Mutating an antibody Fv against a phage helix-turn-helix protein

The target, a Cro/C1-type helix-turn-helix domain protein from an unclassified Caudoviricetes phage: MKSNKMNIPVSINVCCAKHGKSKKEFAEFLGIKSQTLSNWLGGRTKPNIFQLEMMAAFFEMTIDEFIKIGA

The starting antibody Fv, numbered sequentially along each chain: VH: EVQLVESGGGLIQPGGSLRLSCAASGFTFETVLMSWVRQAPGKGLEWVSVIYSEILILYADSVKGRFTISRDNSKNTLYLQMSSLRAEDTAVYYCARKTAYGLLYWGQGTMVTVSS VL: DIQMTQSPFTLSASVGDRVTITCRASQSVSNLLNWYQQKPGKAPKLLIYAVSKLQSGVPSRFSGSESGTDFTLTISSLQPEDFATYYCQQFYGFILTFGQGTKVEIK

Predicted starting complex, target first:
Amino acid sequence: MKSNKMNIPVSINVCCAKHGKSKKEFAEFLGIKSQTLSNWLGGRTKPNIFQLEMMAAFFEMTIDEFIKIGA
Amino acid sequence: EVQLVESGGGLIQPGGSLRLSCAASGFTFETVLMSWVRQAPGKGLEWVSVIYSEILILYADSVKGRFTISRDNSKNTLYLQMSSLRAEDTAVYYCARKTAYGLLYWGQGTMVTVSS
Amino acid sequence: DIQMTQSPFTLSASVGDRVTITCRASQSVSNLLNWYQQKPGKAPKLLIYAVSKLQSGVPSRFSGSESGTDFTLTISSLQPEDFATYYCQQFYGFILTFGQGTKVEIK
Repeated sequence: MKSNKMNIPVSINVCCAKHGKSKKEFAEFLGIKSQTLSNWLGGRTKPNIFQLEMMAAFFEMTIDEFIKIGA
Repeated sequence: EVQLVESGGGLIQPGGSLRLSCAASGFTFETVLMSWVRQAPGKGLEWVSVIYSEILILYADSVKGRFTISRDNSKNTLYLQMSSLRAEDTAVYYCARKTAYGLLYWGQGTMVTVSS
Repeated sequence: DIQMTQSPFTLSASVGDRVTITCRASQSVSNLLNWYQQKPGKAPKLLIYAVSKLQSGVPSRFSGSESGTDFTLTISSLQPEDFATYYCQQFYGFILTFGQGTKVEIK
């Protein structure tokens, strides 16, 4: 996790904007609280692999495609 | 045009096994959530399972340990392997594509009857 | 463990009537509540998602609302094609729960 090959906050922000989805809609789909999403976006905590899969599923793309958007 | 076509239903004895298939077309199958929902005759809808990948799979408590959901993205096909079948598993089984908003596309259903 | 309780089980109404169906959640859900319509012998069809948003192609006579843990589907002027069974459904993350259904019969 010292690699710079992925940037999940950027992937989230770009995909929400690109697909016309609010951060609220995104958090509700994942079944998480707004504070959890805020912590991810601010870099205070990191999502696990299961949660990354859920993000990719929300945007209907592969997990590789989702991660690459932030890279 | 999105199409979902279930097959593999039939009459089976209690304790038996059966595999359902759902052929999908009209969308990029590998990137979407797929779900099974069942409906016993004259009863309401009951969610059974959802799959995105080998990692993201969830089951209803009523079927955990007896049913296995899977998908073959190269064949655009969703599966439900049912085992240790019981009379209460008797239902029409629907294949559905889950979007961020709900179960948007549904198949016609396939009937599973578990009876002696 | 979220349970959805619908009422009434059966409702008889005339064409033109305002019809109201209620769904109660056992605990508060965000705005992840949907309504489906199912006609005999057919698969369900998504009508309303996120409490009040109409799915594409759904007539504007359908609407949804919430008050606390109570959610309401309203048909403002019932039409002959609205004879069906209606289900509420919540999901939280990826787990889905349906209400038991409300059958709407045309007098």

The site is mostly helical. On the target, hydrophobic Phe29, Phe50, Met54, Ala57 and Phe58 lie among acidic Glu28, Glu53 and Glu60, with Lys21 and Met61 in loops. All structures and outcomes here come from computation, not from experiment.

Does heavy-chain p.Thr31Leu/light-chain p.Leu32Tyr do anything to binding at all?

Prediction: Yes, it weakens it greatly. Originally, heavy-chain Thr31 hydrogen-bonds to the backbone of target Glu60 and rests against Met61, while light-chain Leu32 lies against target Glu28. The variant cannot be placed reliably on the target. Both side chains grow, so crowding is possible, but neither can be singled out.

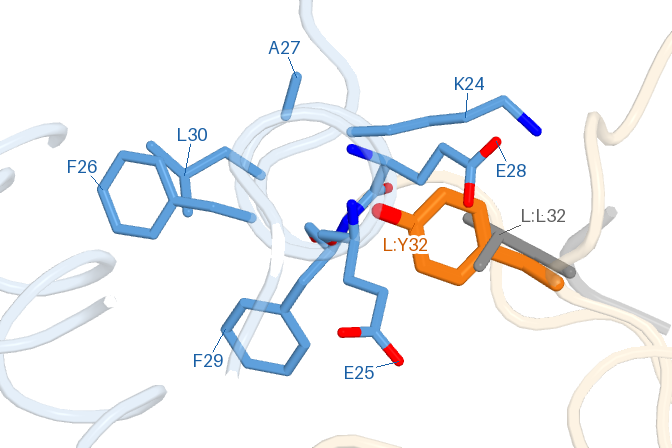
Light-chain p.Leu32Tyr, laid onto the earlier pose near target Glu28 and Phe29, with the old side chain gray, the new one orange and target residues blue. Only one of the repeated predictions is pictured each time, with dashes for its possible hydrogen bonds; the description keeps to bonds found in a majority of the models.

Compare heavy-chain p.Thr31Ile with the starting design: which binds the target more tightly?

Prediction: Neither; they look equivalent. Isoleucine gives up the hydrogen bond to the target's Glu60 backbone but packs against Glu60 and Met61. That bond seems dispensable, at least when packing replaces it. Thr31 stays.

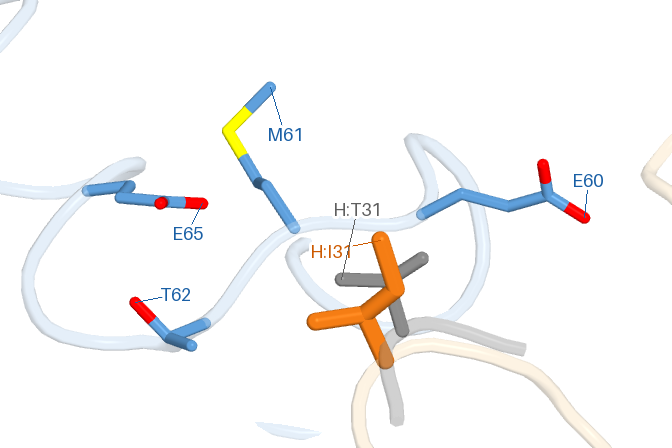
Heavy-chain p.Thr31Ile beside target Glu60 and Met61.

Is heavy-chain p.Tyr52Ser/light-chain p.Phe94Trp bad news for binding?

Prediction: Yes, very bad news. Heavy-chain Tyr52 covers target Glu53, Ala56 and Ala57 and hydrogen-bonds to the Met61 backbone. Light-chain Phe94 sits on target Phe29, Met54 and Ala57. The variant yields no dependable complex. Serine may leave a cavity, tryptophan may be too bulky, or both.

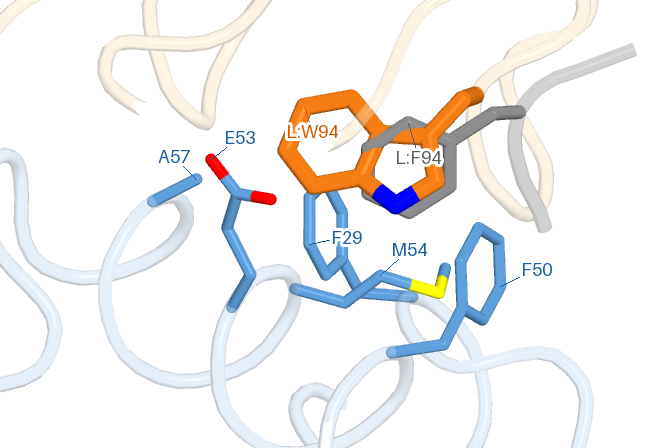
Light-chain p.Phe94Trp with target Phe29, Met54 and Ala57.

True or false: heavy-chain p.Ala100Pro/light-chain p.Gly93Asn would cost the binder some of its binding.

Prediction: True, much is lost. Beforehand, heavy-chain Ala100 touches target Phe58, and light-chain Gly93 only grazes the target from Glu28 to Gly31. The variant's position is too uncertain to read contacts from. Adding proline and removing glycine both restrict the backbone, so either CDR3 loop might be distorted.

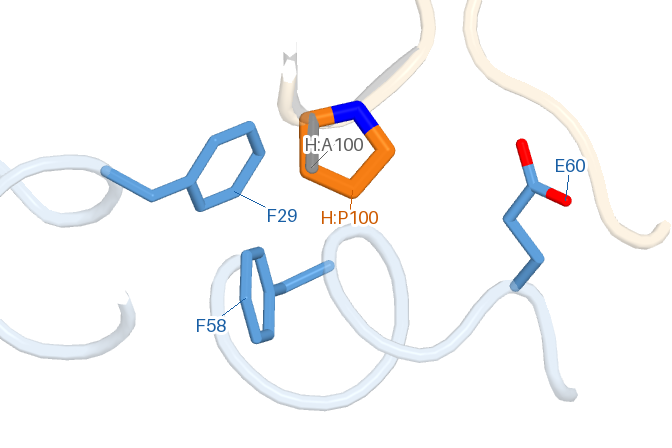
Heavy-chain p.Ala100Pro, laid onto the earlier pose near target Phe29, Phe58 and Glu60.

Does light-chain p.Tyr92Asp enhance binding to the target?

Prediction: No, binding is essentially unaltered. Tyr92 rests on target Gly31, whereas aspartate finds no lasting partner, and light-chain Phe94 also loses touch with target Ala57. These contacts apparently contribute little. The starting design remains the best so far.

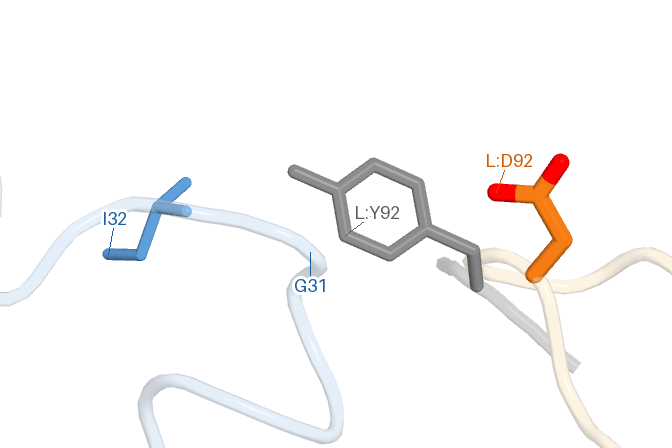
Light-chain p.Tyr92Asp near target Gly31 and Ile32.

In a word or two, what is the binding consequence of heavy-chain p.Tyr52Gln/light-chain p.Ser30Thr?

Prediction: Steep decline. The mutations replace the heavy-chain ring over target Glu53, Ala56 and Ala57 and the light-chain serine against target Glu28, and no credible binding arrangement emerges. Both variants lacking a ring at heavy-chain 52 have fared badly, which suggests that it matters, though each carries a second mutation.

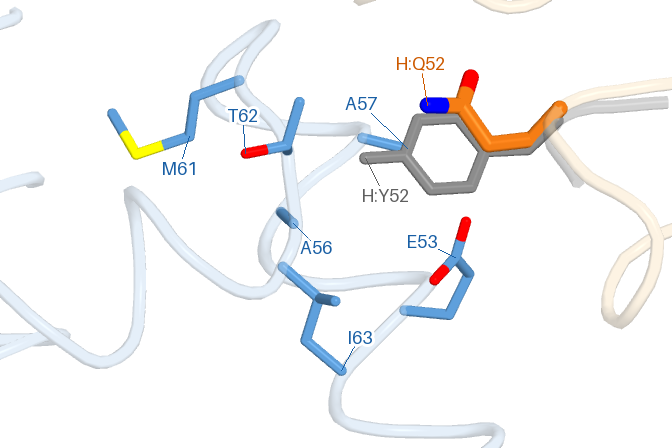
Heavy-chain p.Tyr52Gln with target Glu53, Ala56, Ala57 and Met61.

Does heavy-chain p.Glu30Arg/p.Tyr52His have any effect on binding?

Prediction: Yes, it strengthens it. Glu30 in CDR-H1 only brushes target Thr62, but arginine forms a salt bridge with target Glu65. In CDR-H2, His52 keeps tyrosine's packing on target Ala56 and Ala57 and its hydrogen bond to the Met61 backbone, and now hydrogen-bonds to Glu53 too. Each mutation supplies a partner for a target carboxylate, so either could help. Both are carried forward.

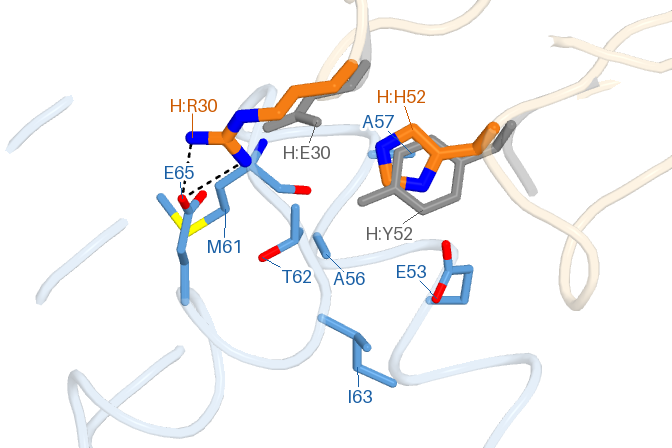
Heavy-chain p.Glu30Arg/p.Tyr52His with target Glu53, Ala56, Ala57, Met61 and Glu65.

Which binds more tightly, the heavy-chain p.Leu56Glu variant or the best design so far?

Prediction: The best design so far does, by a wide margin. Leu56 packs against target Phe50, Glu53 and Met54. Glutamate still touches the last two, but brings its negative charge close to Glu53. Repulsion and the cost of placing a charge against a hydrophobic surface are the likely reasons. Heavy-chain Ala100 also loses a contact with target Phe29. Leu56 stays.

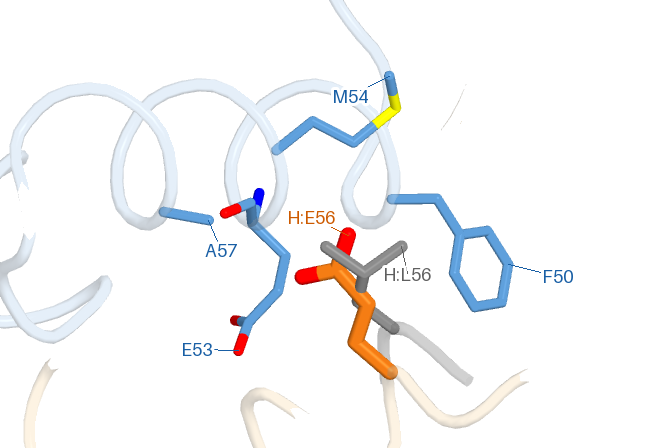
Heavy-chain p.Leu56Glu with target Phe50, Glu53 and Met54.

May I ask whether heavy-chain p.Thr31Arg is bad news for binding?

Prediction: No, neither good nor bad. The hydrogen bond to the target's Glu60 backbone gives way to one between the backbones of Arg31 and target Met61. Arginine packs on Met61 and forms a salt bridge with Glu65, while heavy-chain Arg30 gains contact with target Thr62. However, heavy-chain Ala100 and light-chain Leu32 come away from target Phe29 and Glu28, respectively. Gains and losses may cancel, or a second arginine at Glu65 may add little. The mutation is not kept.

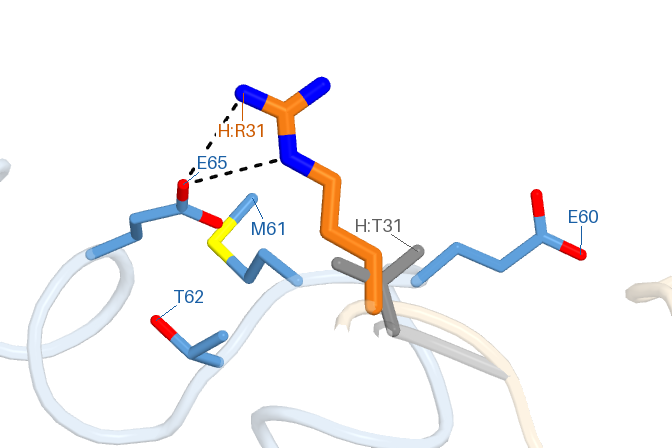
Heavy-chain p.Thr31Arg with target Glu60, Met61 and Glu65.

True or false: heavy-chain p.Tyr101Asn would sacrifice some binding.

Prediction: False; it gains binding. Tyr101 in CDR-H3 hydrogen-bonds to target Lys21, which the shorter asparagine scarcely reaches. Elsewhere, heavy-chain Ala100 loses contact with target Phe29, and light-chain Lys53 gains a salt bridge with target Glu25. The local contacts do not explain the gain; perhaps removing the ring lets the antibody settle into that new charge pair. Asn101 joins the best design so far.

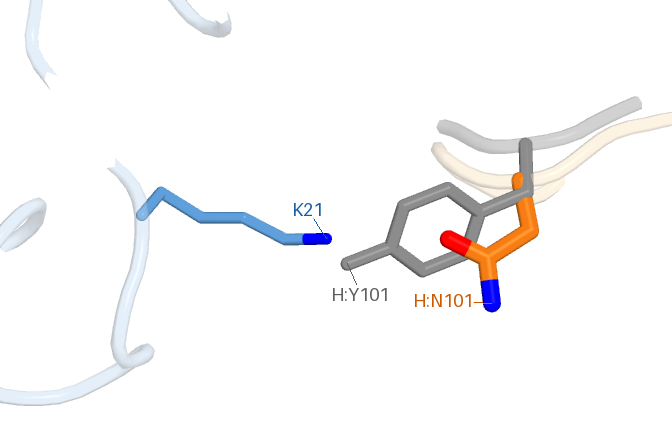
Heavy-chain p.Tyr101Asn near target Lys21.

Does heavy-chain p.Thr31Asp/p.Asn101Tyr enhance binding?

Prediction: No, it sharply reduces binding. Tyr101 regains its hydrogen bond to target Lys21, but reverses a favorable mutation. Asp31 trades the bond to the target's Glu60 backbone for a backbone bond to Met61 and places a negative charge near Glu65. Heavy-chain Val32 also loses its packing on target Glu60. Since isoleucine and arginine are tolerated at 31, repulsion plausibly adds to the cost of restoring tyrosine. Neither mutation is kept.

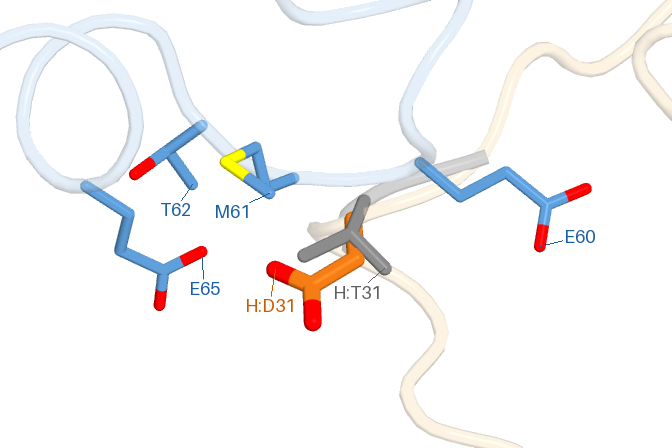
Heavy-chain p.Thr31Asp with target Glu60, Met61 and Glu65.

What is the binding consequence of heavy-chain p.Arg30Ser/light-chain p.Asn31Lys?

Prediction: Decline. Heavy-chain Ser30 makes no stable contact, so the salt bridge to target Glu65 disappears. Light-chain Asn31 skims target Lys24 and Glu28, and lysine there merely skims Glu28, forming no salt bridge. Losing the arginine is the likelier cause, although the pair leaves this unproven. Both are set aside.

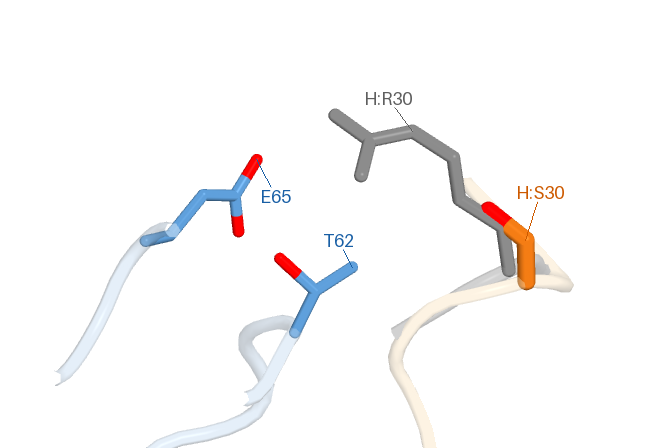
Heavy-chain p.Arg30Ser near target Thr62 and Glu65.

Does heavy-chain p.His52Tyr do anything to binding?

Prediction: Yes, it weakens it. Tyrosine preserves the contacts with target Ala56, Ala57 and the Met61 backbone, but only packs against Glu53, where histidine makes a hydrogen bond. New contacts, from heavy-chain Lys98 to target Phe29 and from light-chain Asn31 and Gly93 to target Glu28, do not compensate. This lone reversal shows that histidine itself is favored, probably for its bond to Glu53, and it stays.

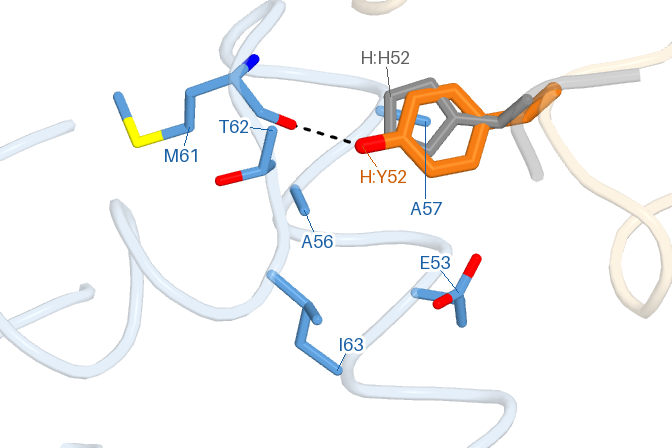
Heavy-chain p.His52Tyr with target Glu53, Ala56, Ala57 and Met61.

Compare heavy-chain p.Val32Phe with the best design so far: which binds more tightly?

Prediction: The best design so far does. Valine and phenylalanine both pack on target Glu60, but with phenylalanine the salt bridge from heavy-chain Arg97 to that glutamate is lost. The larger ring probably disturbs the charge pair, so Val32 is retained.

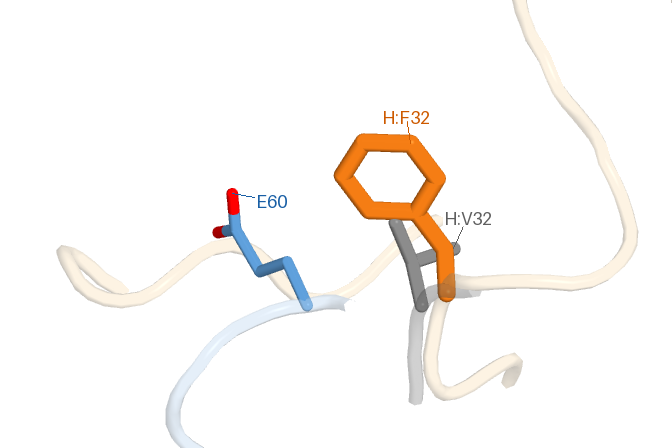
Heavy-chain p.Val32Phe beside target Glu60.

Is light-chain p.Gly93Gln/p.Phe94Leu bad news for binding?

Prediction: No, it's good news. In CDR-L3, Gly93 lightly touches target Gly31, and glutamine does little more, brushing Leu30 as well. Leu94 keeps phenylalanine's packing on target Phe29 and Met54 but not on Ala57. The contacts offer no clear explanation. Leucine may fit better or glutamine may steady the loop, and neither is tested alone. Both are carried forward.

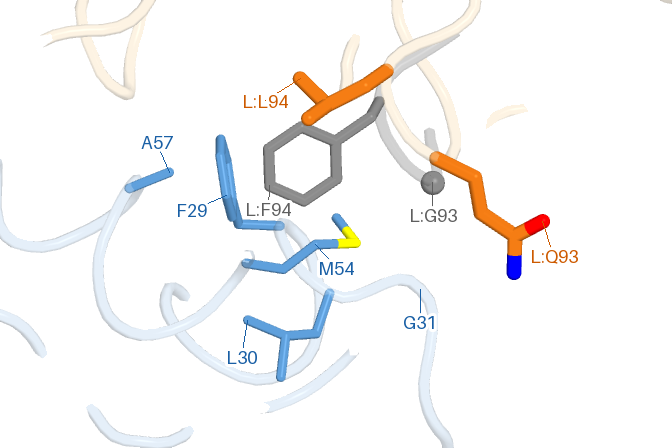
Light-chain p.Gly93Gln/p.Phe94Leu with target Phe29, Leu30, Gly31, Met54 and Ala57.

The best design overall combines heavy-chain p.Glu30Arg/p.Tyr52His/p.Tyr101Asn with light-chain p.Gly93Gln/p.Phe94Leu. It is predicted to bind far better than the start, with a confidently modelled interface.

Its sequence: VH: EVQLVESGGGLIQPGGSLRLSCAASGFTFRTVLMSWVRQAPGKGLEWVSVIHSEILILYADSVKGRFTISRDNSKNTLYLQMSSLRAEDTAVYYCARKTANGLLYWGQGTMVTVSS VL: DIQMTQSPFTLSASVGDRVTITCRASQSVSNLLNWYQQKPGKAPKLLIYAVSKLQSGVPSRFSGSESGTDFTLTISSLQPEDFATYYCQQFYQLILTFGQGTKVEIK

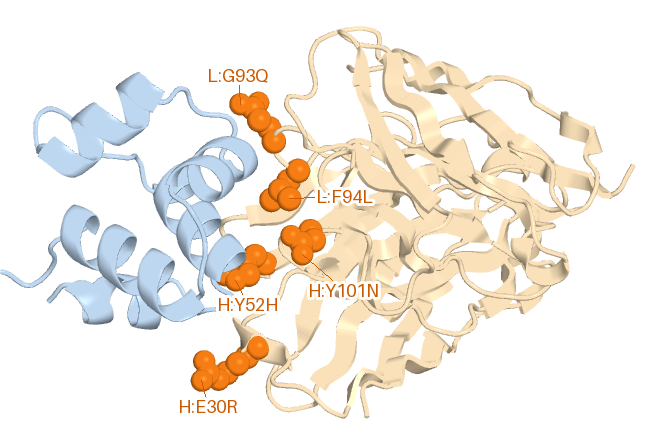
The final complex, with the target pale blue, the binder pale orange and side chains that differ from the start as orange spheres.

For this target, the predictions favor positive or hydrogen-bonding partners for its glutamates. Heavy-chain Arg30 and Arg97 pair with target Glu65 and Glu60, and light-chain Lys53 with target Glu25. Heavy-chain His52 and Ser53 hydrogen-bond to target Glu53, with the histidine ring also covering Ala56 and Ala57.

The hydrophobic surface is matched by nonpolar side chains: heavy-chain Leu56 on target Met54, heavy-chain Leu33 and Ala100 on target Ala57 and Phe58, light-chain Phe91 on target Phe29, and light-chain Leu94 on both Phe29 and Met54. Asparagine is preferred to tyrosine at heavy-chain 101, while heavy-chain 31 and light-chain 92 allow some variation.

The predictions disfavor a negative charge at heavy-chain 56 and probably at heavy-chain 31, as well as a bulky ring at heavy-chain 32. More tentatively, they argue against giving up the ring at heavy-chain 52.